Antibody Fv variants against a SnoaL-like domain-containing protein

A loop histidine stands out at this site on the target, a SnoaL-like domain-containing protein. It lies beside a strand tyrosine, near helices that present a largely nonpolar surface. The binder is an antibody Fv, numbered sequentially along each chain rather than by an antibody scheme. All structures and binding outcomes here are computer predictions, not measurements.

Target sequence: MGRFTRAEIENAVDNYTRVVEGCSASGDWRPFADLFTEDVVYTEHHYGVFRGREAVRDWIVAVMAPFPHMRFPSGWTAYDEDNDAVVVMIKNLLDHPTDPQGEPFWFPNWTRLVYAGDGLFSSEEDIYNPNRDAPGVIAAWLQAGGRLASSEILQPNP

Starting Fv: VH: QVQLVQSGAEVKKPGASVKVSCKGSGYEFLVFDLHWVRQAPGQRLEWIGEIDLITGYPKYNQKFKGRVTLTVDISASTAYMELSSLRSEDTAVYYCARYSYTRALDIWGQGTLVTVSS VL: DVVMTQSPLSLPVTPGEPASISCRSSQSLVDVDGENELNWYLQKPGQSPQLLIYGASHRDSGVPDRFSGSGSGTDFTLKISRVEAEDVGVYYCMQNVQPPHTFGQGTKVEIK

Modelled complex:
Amino acid sequence: MGRFTRAEIENAVDNYTRVVEGCSASGDWRPFADLFTEDVVYTEHHYGVFRGREAVRDWIVAVMAPFPHMRFPSGWTAYDEDNDAVVVMIKNLLDHPTDPQGEPFWFPNWTRLVYAGDGLFSSEEDIYNPNRDAPGVIAAWLQAGGRLASSEILQPNP
Amino acid sequence: QVQLVQSGAEVKKPGASVKVSCKGSGYEFLVFDLHWVRQAPGQRLEWIGEIDLITGYPKYNQKFKGRVTLTVDISASTAYMELSSLRSEDTAVYYCARYSYTRALDIWGQGTLVTVSS
Amino acid sequence: DVVMTQSPLSLPVTPGEPASISCRSSQSLVDVDGENELNWYLQKPGQSPQLLIYGASHRDSGVPDRFSGSGSGTDFTLKISRVEAEDVGVYYCMQNVQPPHTFGQGTKVEIK
């Protein structure tokens, strides 16, 4: 039996999803780290393990900078109440860059979160195959006309 | 077709820095991580570090802590390795290599000889 | 750091004969998905390394089937069923289970 109710964990997941959507819409990923406890352990199997809220903040801001238009719609959710944990399937999604009716480019991520109370998560593990799931999708998007953000686009005129 | 092309050989004095470039062609260069490996004369291959070419996020062999910097210029699709405070034991051939779905370094650059001598 | 130990370090062979190279790691190379993160490279004289085997046993595209890899955990073997003149060079094993990624000493294969 876990420490927290299913309903409390559901509310935290709803907030997690809302913050991610907000970060995606604004392009400002600094608020993402505020979803976690100060001593969070964040495991991303491509980049490694990040310990502490500020390490997560610095990392997410850096790695999301090239993808200002990436969206993160949620799919299914599975609860492990005995461990105060939840898995959310989240799509890493890029709309077709030149055809508004074209199929999007996306790969799944199974995001495992451990709830720690007060609306915060103490652990995240991003579970996917980084060698297979992401490179081909991003390459296809680039070949279809997608563009990564560059410093010239983000810098104002002097 | 698929290849990595590195900048030419360098001769440096102790204490100087060197910057080696690496550019891929025949594939989507930026979507695969790039590794840097060196080989001193008569020695085994030695991993220097790796970089995510989209995000610029690097990882370094702690042996080179503070002396190596890996970067990428996204607009030029070109990666760089800079090694500072050069010593004679840094004399080596420096390689870039692509990390792919095989979880291996499947495409290697031609190598860049860096000679450090007084 | 994971220490990679190859044997032999020098391997003179007669053309047409088999060759076998051993690689041992100081810790298990089995990753979380059960795959062995052990790769084999050949560096021919004057050339860059080239990938031969990935995941302990999978030949890279274009690698002749006379090359085979086997082993699991900490002990791995590269075999050449019939050595040809073009197979001369230095063979390296490499672990990719954790950074810093490390190579064996190399095994120099020569025609005697």
């Amino acid at each position: 039996m876990g420490r927290f109710t299913r309903a409390e964990i559901e509310n935290a997941v709803d907030n997690y999803t809302r913050v991610v959507e907000g970060c995606s819409a604004s392009g400002d990923w600094r608020p993402f780290a505020d979803l976690f406890t100060e001593d969070v352990v964040y495991t991303e199997h491509h980049y490694g393990v990040f310990r502490g809220r500020e390490a997560v903040r610095d990392w997410i801001v850096a790695v999301m900078a090239p993808f200002p238009h990436m969206r993160f719609p949620s799919g299914w959710t599975a609860y492990d109440e005995d461990n105060d944990a939840v898995v959310v399937m989240i799509k890493n999604l890029l709309d077709h860059p030149t055809d508004p009716q074209g199929e999007p480019f996306w790969f799944p991520n199974w995001t495992r979160l451990v709830y720690a109370g007060d609306g915060l998560f103490s652990s995240e593990e991003d579970i996917y195959n980084p060698n297979r799931d992401a490179p081909g999708v991003i390459a296809a998007w680039l070949q279809a006309g997608g563009r990564l953000a560059s410093s010239e686009i983000l810098q104002p005129n002097p | 077709q698929v290849q990595l092309v590195q900048s030419g050989a360098e001769v440096k004095k102790p204490g100087a820095s060197v910057k080696v470039s690496c550019k891929g062609s025949g594939y989507e260069f930026l979507v695969f991580d790039l590794h840097w490996v060196r080989q001193a004369p008569g020695q085994r291959l030695e991993w220097i570090g790796e970089i995510d070419l989209i995000t610029g996020y690097p990882k370094y062999n702690q042996k080179f802590k503070g002396r190596v910097t890996l970067t990428v210029d996204i607009s030029a699709s070109t990666a760089y390795m800079e090694l500072s405070s050069l010593r004679s034991e840094d004399t080596a051939v420096y390689y870039c290599a692509r990390y792919s779905y095989t979880r291996a370094l499947d495409i290697w650059g031609q190598g860049t000889l860096v000679t450090v001598s007084s | 750091d994971v220490v990679m130990t190859q044997s032999p370090l020098s391997l003179p062979v007669t053309p047409g004969e088999p060759a076998s190279i051993s690689c041992r790691s100081s810790q298990s190379l089995v990753d979380v998905d059960g795959e062995n993160e052990l790769n084999w490279y050949l560096q021919k004289p004057g050339q860059s390394p080239q990938l031969l085997i990935y995941g302990a046993s999978h030949r890279d595209s274009g690698v002749p089937d006379r090359f085979s890899g086997s082993g699991s955990g900490t002990d791995f073997t590269l075999k050449i069923s019939r050595v040809e003149a073009e197979d001369v060079g230095v063979y390296y094993c490499m672990q990719n289970v954790q950074p810093p990624h490390t190579f064996g000493q190399g095994t120099k294969v020569e025609i005697k």

Each variant is compared with the parent sequence, the best design up to that point.

Variant 1. Mutating heavy-chain isoleucine 54 to tyrosine, in CDR-H2, is predicted to compromise binding severely. Ile54 nestles among target Pro66, Phe67, Ile138 and Leu148, whereas the tyrosine variant cannot be placed reliably on the target. A large ring with a polar tip is probably too much for this hydrophobic pocket.

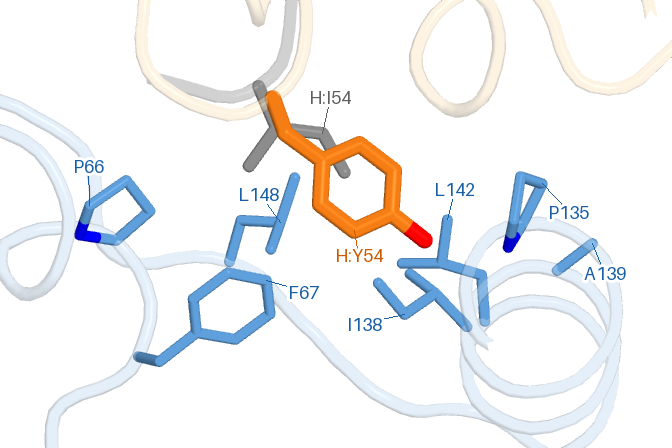
Heavy-chain isoleucine 54 to tyrosine, overlaid on the parent pose, with the old side chain in gray, the new in orange and target residues including Pro66, Phe67, Ile138 and Leu148 in blue. These views use one predicted model apiece and draw its polar contacts as dashes; some don't hold up in repeat predictions, and the text doesn't count them.

Variant 2. The form with heavy-chain leucine 30 to valine and aspartate 33 to leucine, both in CDR-H1, is expected to grip the target less tightly. Position 30 stays marginal, grazing target Leu148 and now Leu142 too. Leu33 rests against target His46 but cannot make the hydrogen bond that Asp33 does. That loss is the likelier cause, though the two mutations are not tested apart.

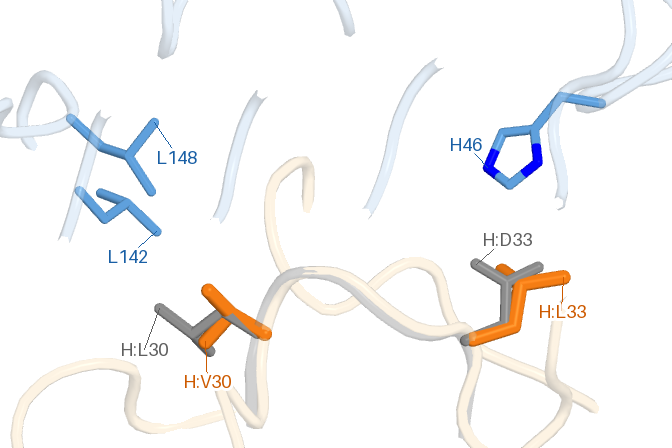
Heavy-chain leucine 30 to valine and aspartate 33 to leucine, with target His46, Leu142 and Leu148.

Variant 3. When heavy-chain aspartate 33 to glutamine and aspartate 52 to histidine are modeled together, the complex is strongly destabilized. Both aspartates hydrogen-bond to target His46, and Asp52, in CDR-H2, also bonds to and lies against Tyr47. With both replaced, no dependable binding mode emerges. The histidine may need short acidic partners, but each mutation's share is unknown.

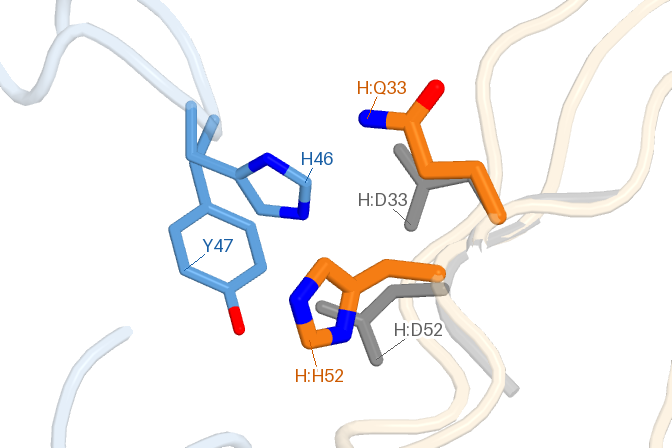
Heavy-chain aspartate 33 to glutamine and aspartate 52 to histidine, overlaid on the parent pose beside target His46 and Tyr47.

Variant 4. Heavy-chain aspartate 52 to asparagine appears, in the prediction, to compromise binding greatly. The arrangement around target His46 and Tyr47 gives way to an uncertain placement of the Fv. Asparagine is nearly the same size as aspartate, which suggests that the negative charge, or the pair of acceptor oxygens, is what matters.

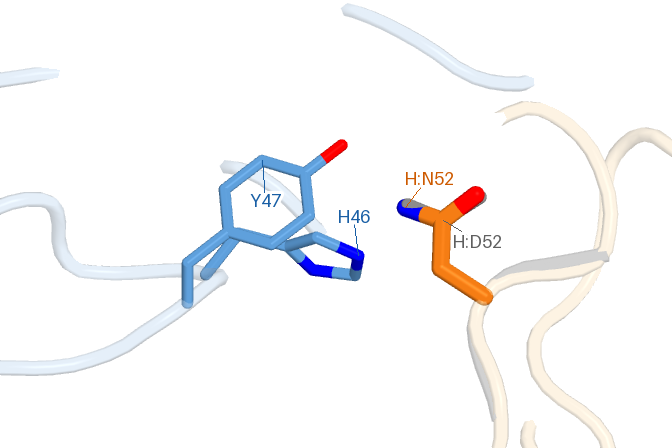
Heavy-chain aspartate 52 to asparagine, overlaid on the parent pose beside target His46 and Tyr47.

Variant 5. With heavy-chain tyrosine 101 to aspartate, in CDR-H3, the Fv is predicted to grip about as tightly as before. Either side chain only brushes target Asn131, so there seems little to gain or lose. Elsewhere, heavy-chain Tyr57 picks up contact with target Val63, without evident benefit. The starting Fv remains the parent sequence.

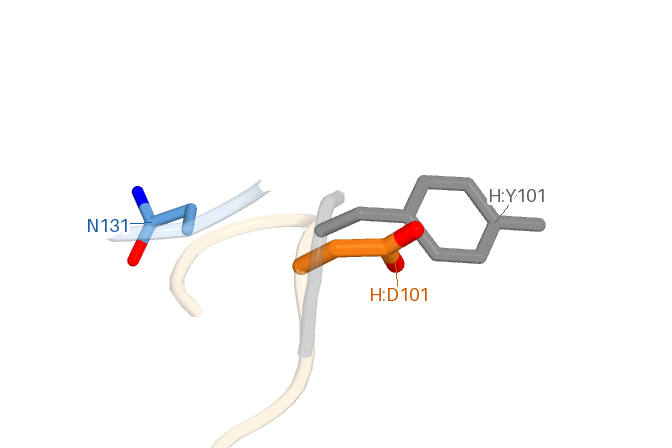
Heavy-chain tyrosine 101 to aspartate, with target Asn131.

Variant 6. When heavy-chain isoleucine 54 to leucine is modeled, the complex is stabilized. Leu54 gives up target Pro66 but keeps Phe67, Ile138 and Leu148. Heavy-chain Tyr57 now reaches target Val63, and Ile74 of the heavy-chain framework meets target Leu148. Leucine has the same volume as isoleucine but branches farther from the backbone, which may let the loop seat better. This variant becomes the parent sequence.

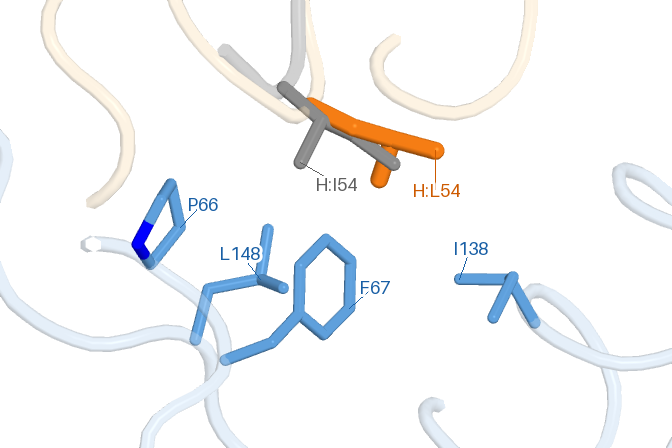
Heavy-chain isoleucine 54 to leucine, with target Pro66, Phe67, Ile138 and Leu148.

Variant 7. Heavy-chain tyrosine 99 to valine and arginine 103 to asparagine, both in CDR-H3, are together predicted to boost binding. Position 99 only skims target Asn131 before and after. At 103, a glancing contact becomes a hydrogen bond to Asn131, a natural pairing because amides both donate and accept. That bond plausibly helps, although neither mutation is isolated. A hydrogen bond from heavy-chain Glu28 to target Gln143 is lost. Both mutations join the parent sequence.

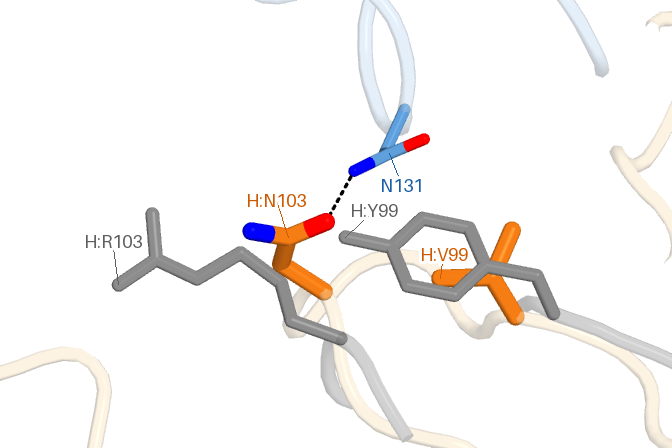
Heavy-chain tyrosine 99 to valine and arginine 103 to asparagine, with target Asn131.

Variant 8. Heavy-chain tyrosine 101 to aspartate, made on the updated parent sequence, leaves the computed grip about the same. Asp101 lightly touches target Arg132 as well as Asn131, but the opposite charges apparently meet too loosely to matter. Tyr101 stays.

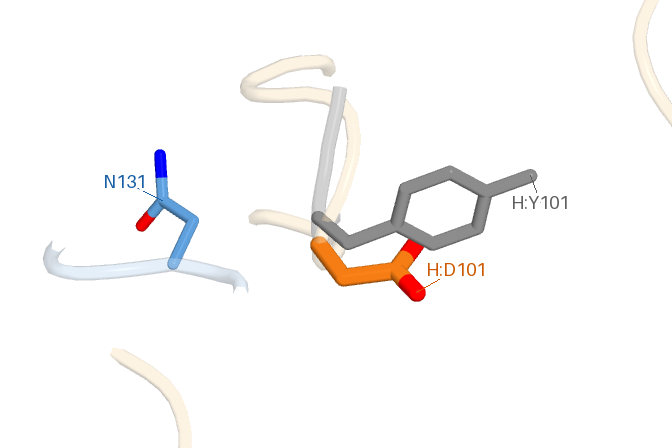
Heavy-chain tyrosine 101 to aspartate, with target Asn131 and Arg132.

Variant 9. When heavy-chain glutamate 28 to tryptophan is modeled in CDR-H1, the complex is greatly destabilized. Glu28 lies against Ala139 and Leu142 on a target helix, while the tryptophan variant has no trustworthy pose. Those neighbors are nonpolar, but a rigid indole may not fit where the slim, flexible glutamate does.

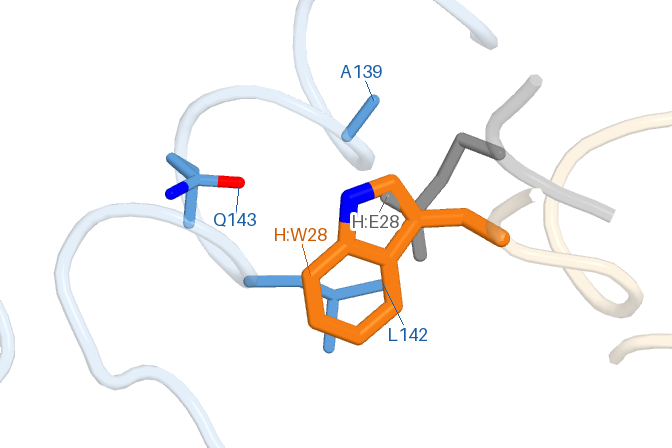
Heavy-chain glutamate 28 to tryptophan, with target Ala139, Leu142 and Gln143.

Variant 10. Heavy-chain aspartate 52 to glycine is predicted to weaken binding sharply. The hydrogen bonds to target His46 and Tyr47 disappear, and Gly52 makes no lasting contact in their place. Taken with the asparagine result, this points to a need for the carboxylate itself.

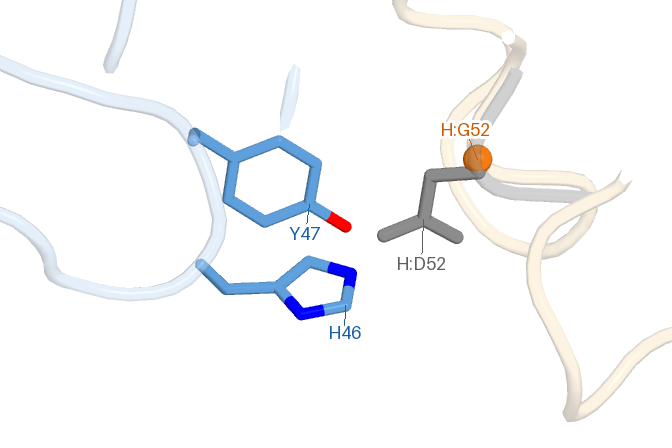
Heavy-chain aspartate 52 to glycine, with target His46 and Tyr47.

Variant 11. The form with heavy-chain serine 100 to isoleucine, in CDR-H3, is expected to hold the target less tightly. Ser100 grazes target Asn131, whereas Ile100 has no consistent contact, and neighboring heavy-chain Tyr101 settles against Asn131. These small shifts do not explain the decline.

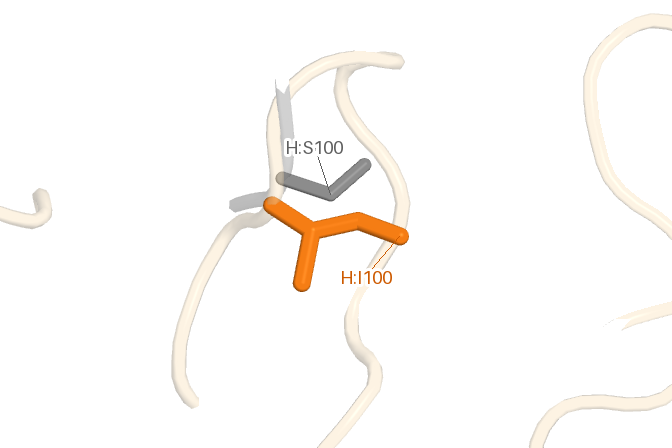
Heavy-chain serine 100 to isoleucine, with no target residue near enough to be drawn.

Variant 12. When heavy-chain aspartate 33 to histidine and leucine 54 to tyrosine are modeled, the complex is severely destabilized. In the parent sequence, Asp33 bonds to target His46 and Leu54 sits against Phe67, Ile138 and Leu148. The variant cannot be positioned with confidence. Given variant 1, Tyr54 could account for this alone, so the effect of His33 remains open.

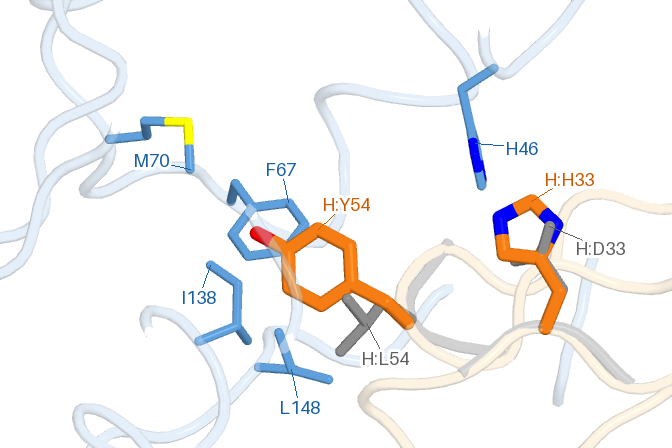
Heavy-chain aspartate 33 to histidine and leucine 54 to tyrosine, overlaid on the parent pose with target His46, Phe67, Met70, Ile138 and Leu148.

Variant 13. Heavy-chain tyrosine 57 to alanine, in CDR-H2, is computed to compromise binding heavily. Tyr57 spreads across target Tyr47, Phe50, Trp59 and Val63, and without it the Fv finds no convincing orientation. A methyl group presumably covers too little of this mostly aromatic patch. The parent sequence is still variant 7.

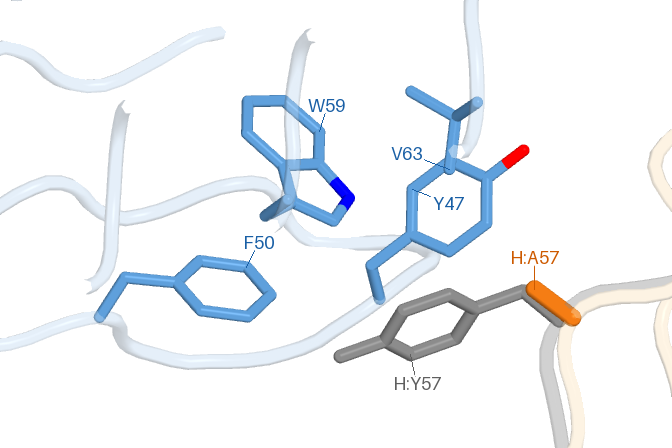
Heavy-chain tyrosine 57 to alanine, overlaid on the parent pose with target Tyr47, Phe50, Trp59 and Val63.

Variant 14. With light-chain valine 32 to tyrosine, in CDR-L1, the Fv is predicted to grip more tightly. Val32 makes no persistent contact, but Tyr32 leans on target His45 and hydrogen-bonds to the backbone of target Tyr128. The longer side chain seems to bridge a gap that valine cannot, bringing the light chain into the interface. The mutation is kept.

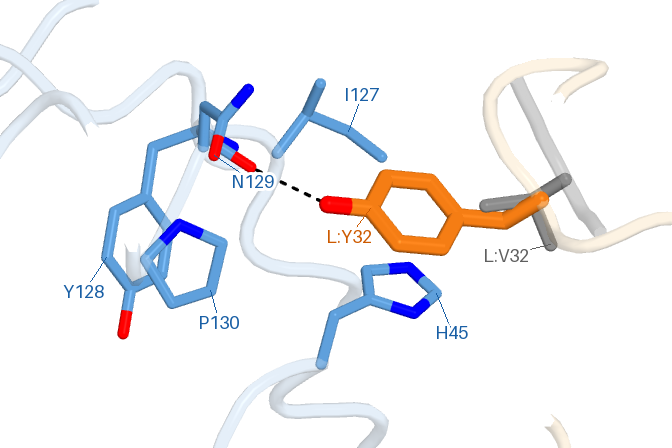
Light-chain valine 32 to tyrosine, with target His45, Ile127, Tyr128, Asn129 and Pro130.

Variant 14 is the best design overall, carrying heavy-chain Leu54, Val99 and Asn103 and light-chain Tyr32. Its predicted binding is far better than that of the starting Fv, and its interface is modeled with confidence.

Final Fv: VH: QVQLVQSGAEVKKPGASVKVSCKGSGYEFLVFDLHWVRQAPGQRLEWIGEIDLLTGYPKYNQKFKGRVTLTVDISASTAYMELSSLRSEDTAVYYCARVSYTNALDIWGQGTLVTVSS VL: DVVMTQSPLSLPVTPGEPASISCRSSQSLVDYDGENELNWYLQKPGQSPQLLIYGASHRDSGVPDRFSGSGSGTDFTLKISRVEAEDVGVYYCMQNVQPPHTFGQGTKVEIK

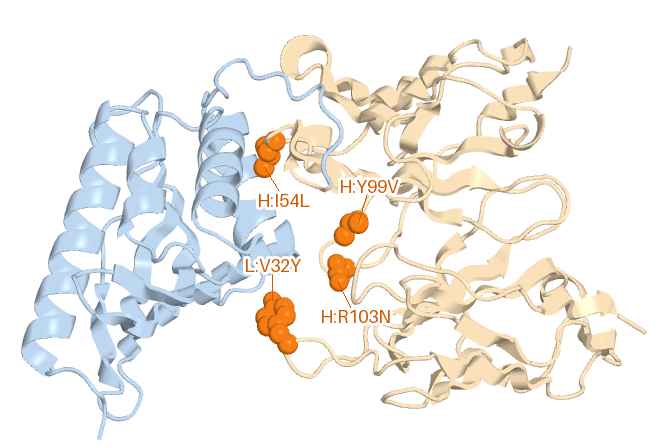
The whole final complex, with the target in pale blue, the Fv in pale orange and side chains that differ from the start as orange spheres.

The predictions favor an interface built around heavy-chain CDR-H2. It calls for aspartate at 52 to bond with target His46 and Tyr47, a medium aliphatic residue at 54 (leucine over isoleucine) for the Phe67 pocket, and a broad ring such as tyrosine at 57 for the aromatic patch. Heavy-chain Asp33, a second partner for His46, looks worth keeping, though it is only ever changed alongside another residue.

Around that core, the predictions favor light-chain tyrosine at 32, reaching target His45 and Tyr128, and the heavy-chain pair Val99 and Asn103 near target Asn131. Heavy-chain position 101 accepts tyrosine or aspartate about equally. The heavy-chain changes to avoid are loss of the carboxylate at 52 or the ring at 57, bulky aromatics at 28 or 54, and isoleucine at 100.